Q: Which surface does this nanobody cover on its target, a YHS domain protein from Alphaproteobacteria?

The target sequence is: MTKKLLAAMAFAATTLALPASAADTLGIAFAGYDPVTYSQGAPAQGKAKHYHLWNGTLWYFSSEENRDTFVADPAAYAPQFDAYCAWAASQGYKRPGDPNVTQIVDGKLYTFVHEGARKKWQENIEKHITDGEANWELIEPF

The starting binder, numbered sequentially rather than by an antibody scheme, is: DVQLVESGGGLVQPGGSLRLSCAASESISGTQAMAWYRQGPGEQRELVAVIISGQPPKYADSVKGRFTISRDNAKNMVYLLMSNLRPEDTAVYYCNRGRKSPWGQGTQVTVSS

Co-folded model of the target and the binder:
């Protein structure tokens, strides 16, 4: 057993238990909504005491159970397009989505700037997902 | 699948210019982003420029002010006008919609005195 490796792993875990100002530095993903609650049919705000750092931002959860569910497979629950509007992505634009205007397709969470965008997207869901994914790779870095 | 064929590469001296062309096998909607990438010797492929109709083009910092991306949707063409070329611009240049789309063979640009 290497004490240095164990100490480094313990120290890294300890440093991830950050002070209260971490939210101001890292930002809060998905406007603080718990992404797991969307697959449960009851979208809800998360709580700061139930958090996880993932993909460079803080994610809040309404329960420890939901946080643990997310941690096991974050990509399964995180909104597509970094919570940007899926219709806008299909059209080559980056527009922040509204956590109250969403749709789940094949277990994936999509958000939209407003109801009108969601309705346009629904006119051809498979095409707009495909176009949005191709566009997102090119526009996301900018 | 849309097939993309790059052309217009060649050998140029530092400070020179080239225009690269990208021919698409089928119509490209204006809402579809198009990009140029490049890959230098022993390097990872990197994004150089992106164009979406109705929006200002976007450029990597290393080429900003020297390269101009454009598109002609009626001809299914995307272009990269490269000016004031430098040895570090030496690479194979690729046109693509994103890394999930098939890559073409690319076109070699070599900047050497």
């Amino acid at each position: 057993m290497t004490k240095k490796l164990l100490a480094a792993m313990a120290f890294a875990a300890t440093t991830l238990a950050l002070p209260a100002s971490a939210a101001d530095t890292l930002g809060i993903a998905f406007a603080g909504y718990d992404p797991v609650t969307y697959s449960q049919g009851a979208p809800a705000q998360g709580k700061a005491k139930h958090y996880h750092l993932w993909n460079g931002t803080l994610w809040y959860f309404s329960s420890e159970e939901n946080r643990d569910t997310f941690v096991a497979d974050p990509a399964a629950y995180a909104p597509q397009f970094d919570a940007y509007c899926a219709w806008a992505a299909s059209q080559g634009y980056k527009r922040p989505g509204d956590p109250n205007v969403t749709q789940i397709v094949d277990g994936k969470l999509y958000t939209f700037v407003h109801e009108g965008a969601r309705k346009k997207w629904q006119e051809n869901i498979e095409k707009h997902i495909t176009d949005g994914e191709a566009n997102w790779e090119l526009i996301e870095p900018f | 699948d849309v097939q993309l064929v790059e052309s217009g590469g060649g050998l140029v001296q530092p400070g020179g210019s080239l225009r690269l062309s990208c021919a698409a096998s089928e119509s490209i909607s204006g809402t579809q982003a198009m990009a140029w990438y490049r890959q230098g010797p022993g390097e990872q492929r990197e994004l150089v420029a992106v164009i979406i109709s109705g929006q200002p083009p976007k450029y990597a910092d290393s080429v900003k002010g020297r390269f101009t991306i454009s598109r002609d949707n009626a001809k299914n063409m995307v272009y990269l006008l490269m000016s004031n070329l430098r040895p570090e611009d030496t690479a194979v240049y690729y046109c693509n919609r994103g890394r999930k789309s098939p890559w073409g063979q690319g076109t070699q640009v070599t900047v050497s005195s």

A: It covers the target's last helix and tail, from E133 to F142, and a neighbouring patch at Q91, G92 and Y93. Every structure and outcome here reflects how a prediction model sees the interface, and none is a laboratory measurement.

Q: The first round makes two replacements in the binder's CDR2, Q55R and P57T. What happens?

A: Q55 hydrogen-bonds to the backbone of target G92 and rests against Y93, while P57 has no steady contact. Computed binding goes up sharply, and this becomes the working design.

R55 keeps only the Y93 contact, and T57 stays clear of the target. Elsewhere, binder S29 gains a hydrogen bond to target K127, as do binder T31 and Q32 to target D131, while binder Y37, V50 and R99 lose contacts. The binder may settle differently, but neither replacement can be credited alone.

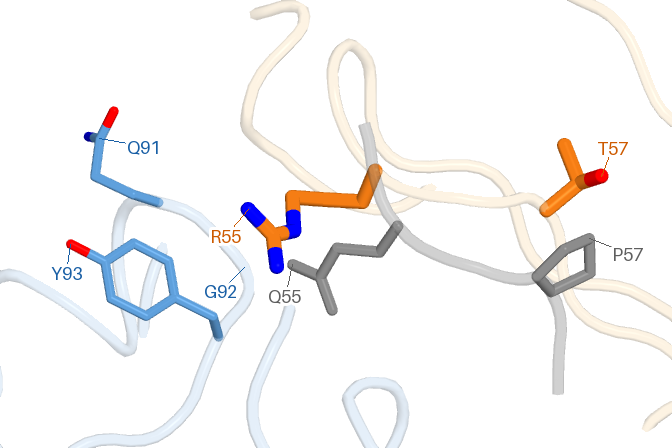
Q55R and P57T near target Q91, G92 and Y93, with old side chains gray, new ones orange and target residues blue. Here and below, any dashes link polar atoms that lie close in one sampled model; the discussion ignores those that don't recur across predictions.

Q: What about K100R in CDR3?

A: K100 lies against target E133 and A134, forming a salt bridge with E133. The replacement is predicted to be harmless but no gain, so K100 stays. Arginine makes the same contacts, and binder R55 also reaches target G92. Either positive side chain seems to serve.

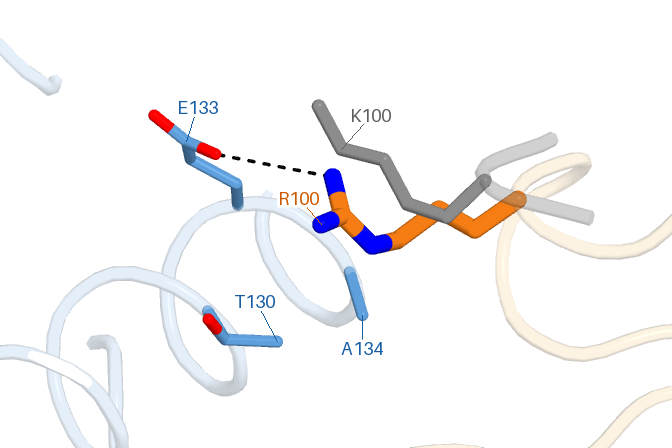
K100R beside target T130, E133 and A134.

Q: And R55L?

A: R55 leans on target Y93. With leucine, predicted binding is much weaker, so arginine stays. The model cannot place this variant reliably. Perhaps leucine lacks the reach or charge to engage the tyrosine ring.

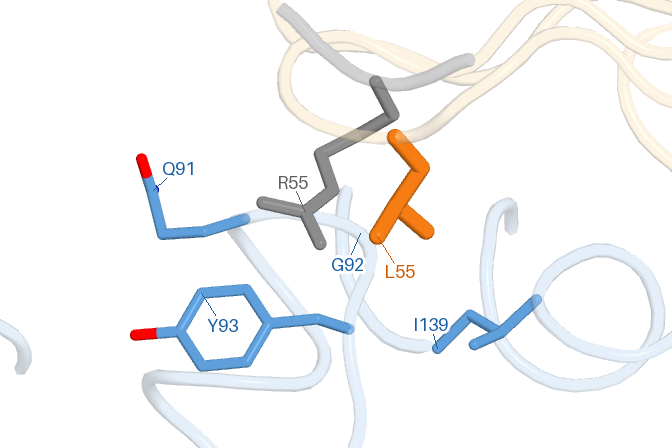
R55L laid onto the earlier pose, near target Q91, G92, Y93 and I139.

Q: How does A33H in CDR1 fare?

A: A33 fits against target N135 and L138, and its backbone hydrogen-bonds to N135. The variant is far inferior by the score and is dropped. No dependable pose emerges, but a ring may not fit where the backbone comes so close to the helix.

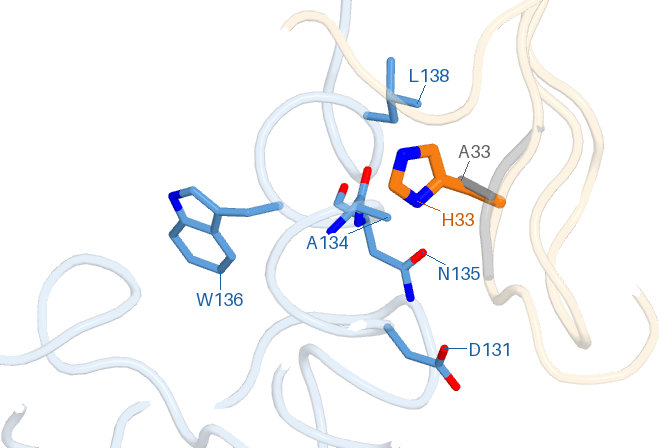
A33H laid onto the earlier pose, near target A134, N135 and L138.

Q: What does A35F do?

A: A35 only grazes target L138. Computed binding goes down steeply, and alanine is kept. The new contacts are uncertain. A light touch need not mean spare room, and phenylalanine may overfill the space.

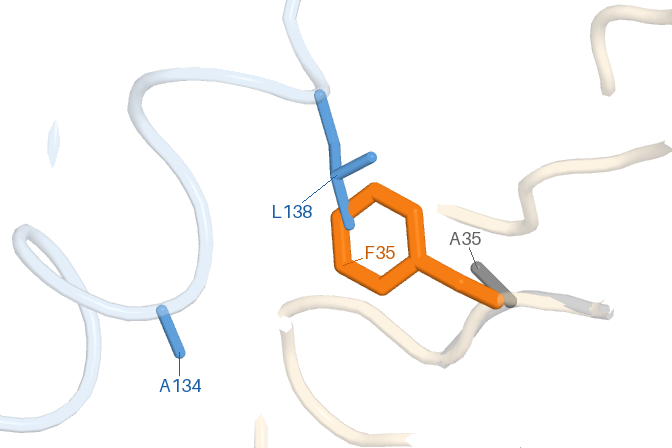
A35F laid onto the earlier pose, beside target A134 and L138.

Q: What about A33L?

A: This again replaces the alanine against target N135 and L138. It is predicted to be very harmful and is discarded. The binder has no trustworthy placement. Since polar histidine and nonpolar leucine both lose, size is the likelier problem.

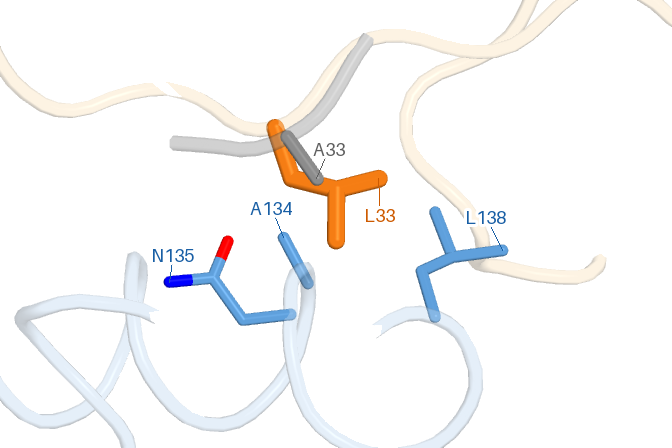
A33L laid onto the earlier pose, beside target A134, N135 and L138.

Q: How does R55K compare?

A: It replaces the arginine on target Y93 with another positive residue. Predicted binding is far weaker, and R55 remains. The pose is unresolved, but charge alone appears insufficient. Arginine's flat guanidinium group may suit the ring better than lysine's amine.

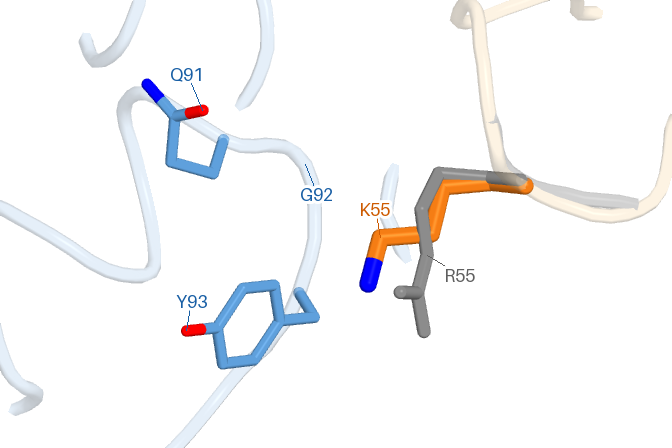
R55K laid onto the earlier pose, near target Q91, G92 and Y93.

Q: And R55Y?

A: Here an aromatic residue takes arginine's place at target Y93. Computed binding drops a long way, leaving the working design unchanged. With no reliable pose, I can only infer that flatness alone is insufficient too.

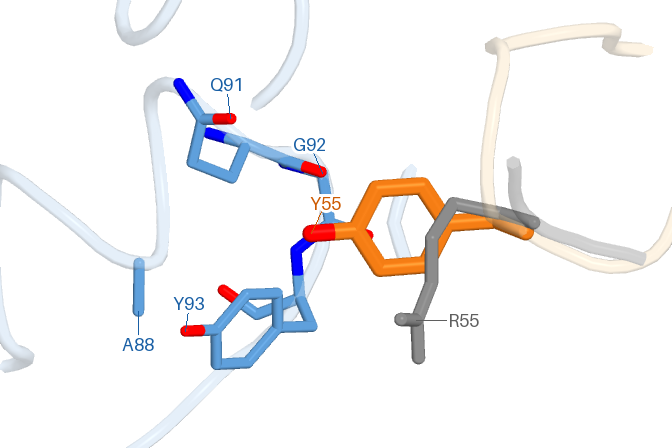
R55Y laid onto the earlier pose, near target A88, Q91, G92 and Y93.

Q: The next round pairs A35S with K58R. What is the result?

A: A35 brushes target L138. K58, in CDR2, hydrogen-bonds to the backbone of target I139 and lies along P141 and F142. The pair is far inferior by the score and is set aside. The model settles on no convincing arrangement. A hydroxyl beside leucine or a bulkier charged group at the tail could be responsible, and their effects cannot be separated.

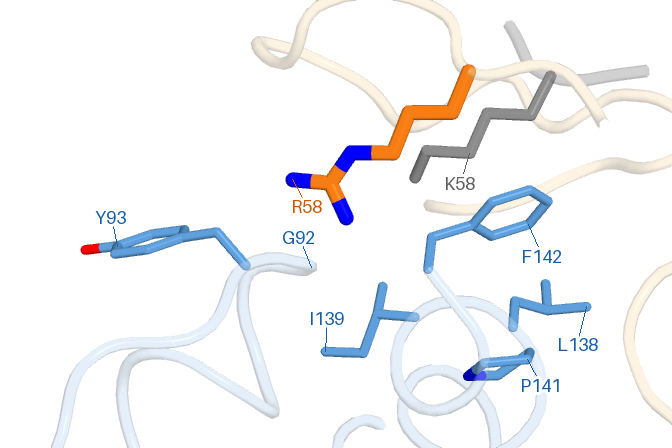
K58R near target L138, I139, P141 and F142.

Q: What about K58Y together with R99K?

A: K58 holds target I139, P141 and F142, whereas R99 in CDR3 has no lasting contact in the working design. Predicted binding is much weaker, so neither is adopted. The new interface is uncertain. Losing lysine's contacts is a plausible cause, though R99K may contribute.

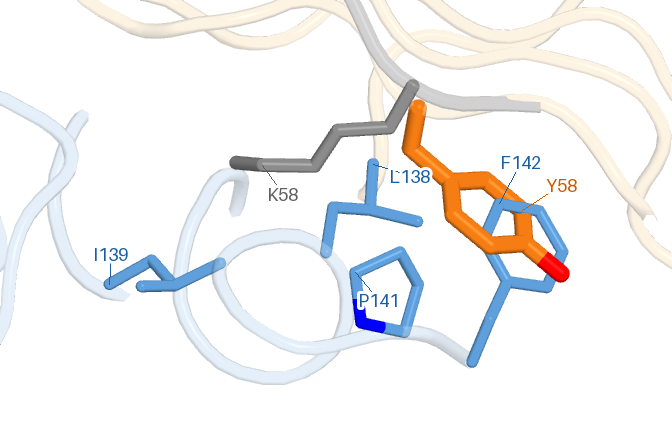
K58Y laid onto the earlier pose, near target L138, I139, P141 and F142.

Q: What does G98S in CDR3 do?

A: G98 scarcely reaches target A134 and L138. Computed binding goes up, and S98 joins the working design. Serine sits against A134, and binder I52 gains contact with target I139. Meanwhile, binder S29 and T31 lose their hydrogen bonds to target K127 and D131, and binder Q32 stops packing against D131. Filling a small gap probably outweighs those losses.

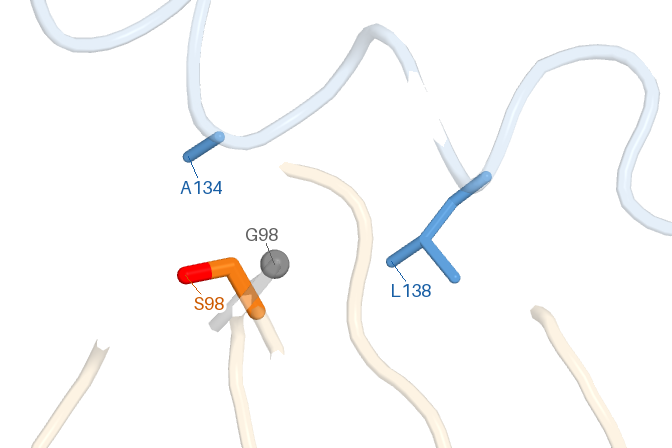
G98S beside target A134 and L138.

Q: And S53D in CDR2?

A: S53 makes no consistent contact with the target. The replacement is predicted to be helpful and is carried forward. D53 makes none either, although binder Q32 again presses against target D131. The contacts do not readily explain this gain.

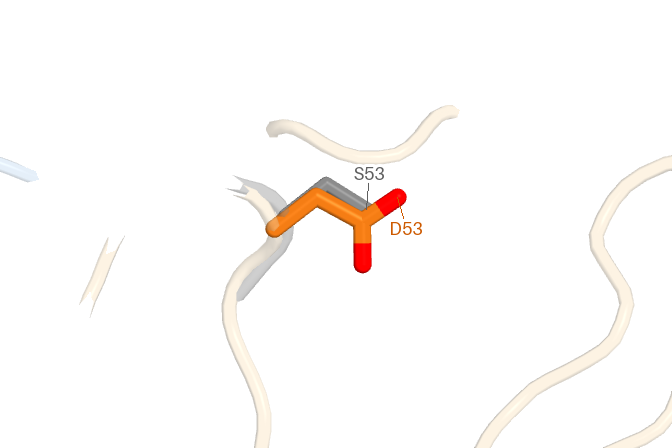
S53D, with no target residue close enough to be drawn.

Q: How does V50A fare?

A: V50, in CDR2, touches target L138 and P141. Predicted binding is far weaker, so valine stays. Alanine keeps L138 but misses P141, and binder Q32 loses its packing against target D131. Valine's extra methyl groups likely fill out this nonpolar patch.

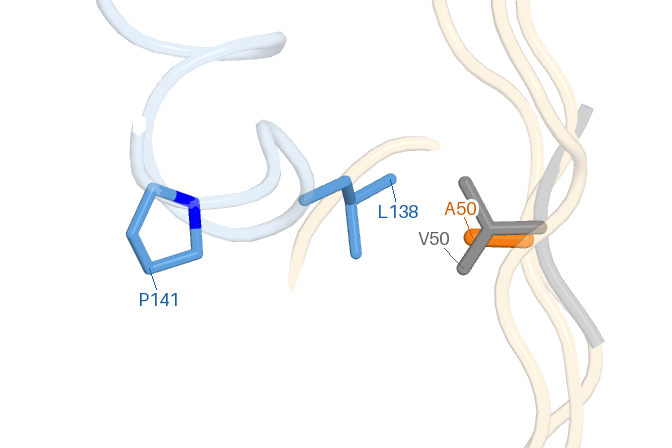
V50A beside target L138 and P141.

Q: What happens with R97W in CDR3?

A: R97 forms a salt bridge with target D131. Computed binding falls sharply, and arginine is retained. Tryptophan rests on target A134 instead, which apparently cannot make up for the lost charge pair.

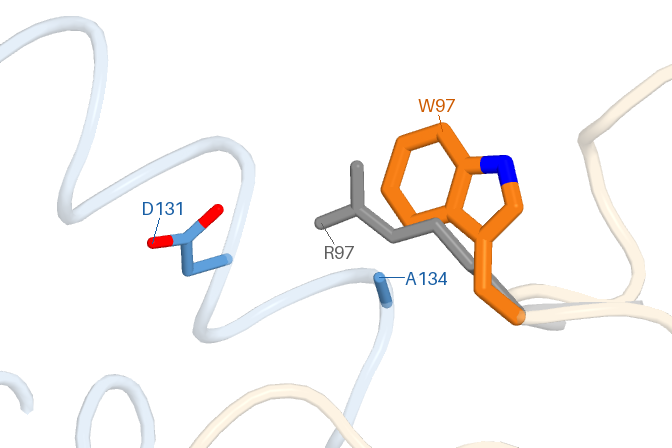
R97W beside target D131 and A134.

Q: What about R55Y, now with S98 and D53 in the binder?

A: R55 still lies against target Y93. The variant is again far inferior by the score and is not kept. Its placement remains unclear, and the preference for arginine seems to persist in this background.

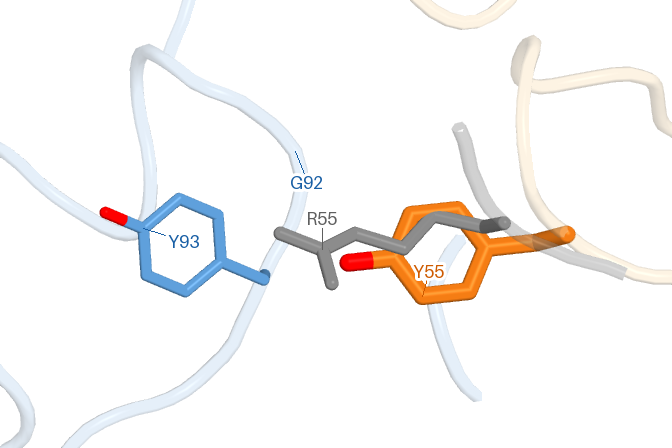
R55Y near target G92 and Y93.

Q: Which design is best overall?

A: The one carrying Q55R, P57T, G98S and S53D. Its predicted binding is far stronger than the starting binder's, and its interface is modelled with confidence.

Its sequence is: DVQLVESGGGLVQPGGSLRLSCAASESISGTQAMAWYRQGPGEQRELVAVIIDGRPTKYADSVKGRFTISRDNAKNMVYLLMSNLRPEDTAVYYCNRSRKSPWGQGTQVTVSS

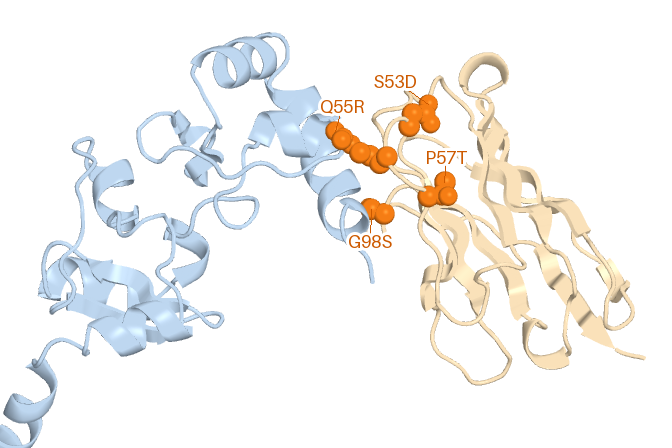
The whole final complex, with the target pale blue, the binder pale orange and side chains that differ from the start as orange spheres.

Q: So what does this target want from a binder?

A: Along the target helix at A134, N135 and L138, the predictions favor small binder residues: alanine at 33 and 35, and serine at 98. The backbones of binder T31 and A33 hydrogen-bond to N135. Around target L138, I139, P141 and F142, they favor nonpolar cover, supplied by binder L47, V50, I52 and A60 with the long chain of K58, though of these only V50 is varied alone.

They also favor binder R55 against target Y93 and binder R97 opposite target D131, which binder Q32 also hydrogen-bonds. Lysine and arginine serve equally at binder position 100, and aspartate is preferred to serine at 53 for unclear reasons. On the binder, the predictions argue against bulk at 33 or 35, shrinking V50, trading R97's charge for tryptophan, and putting leucine, lysine or tyrosine at 55.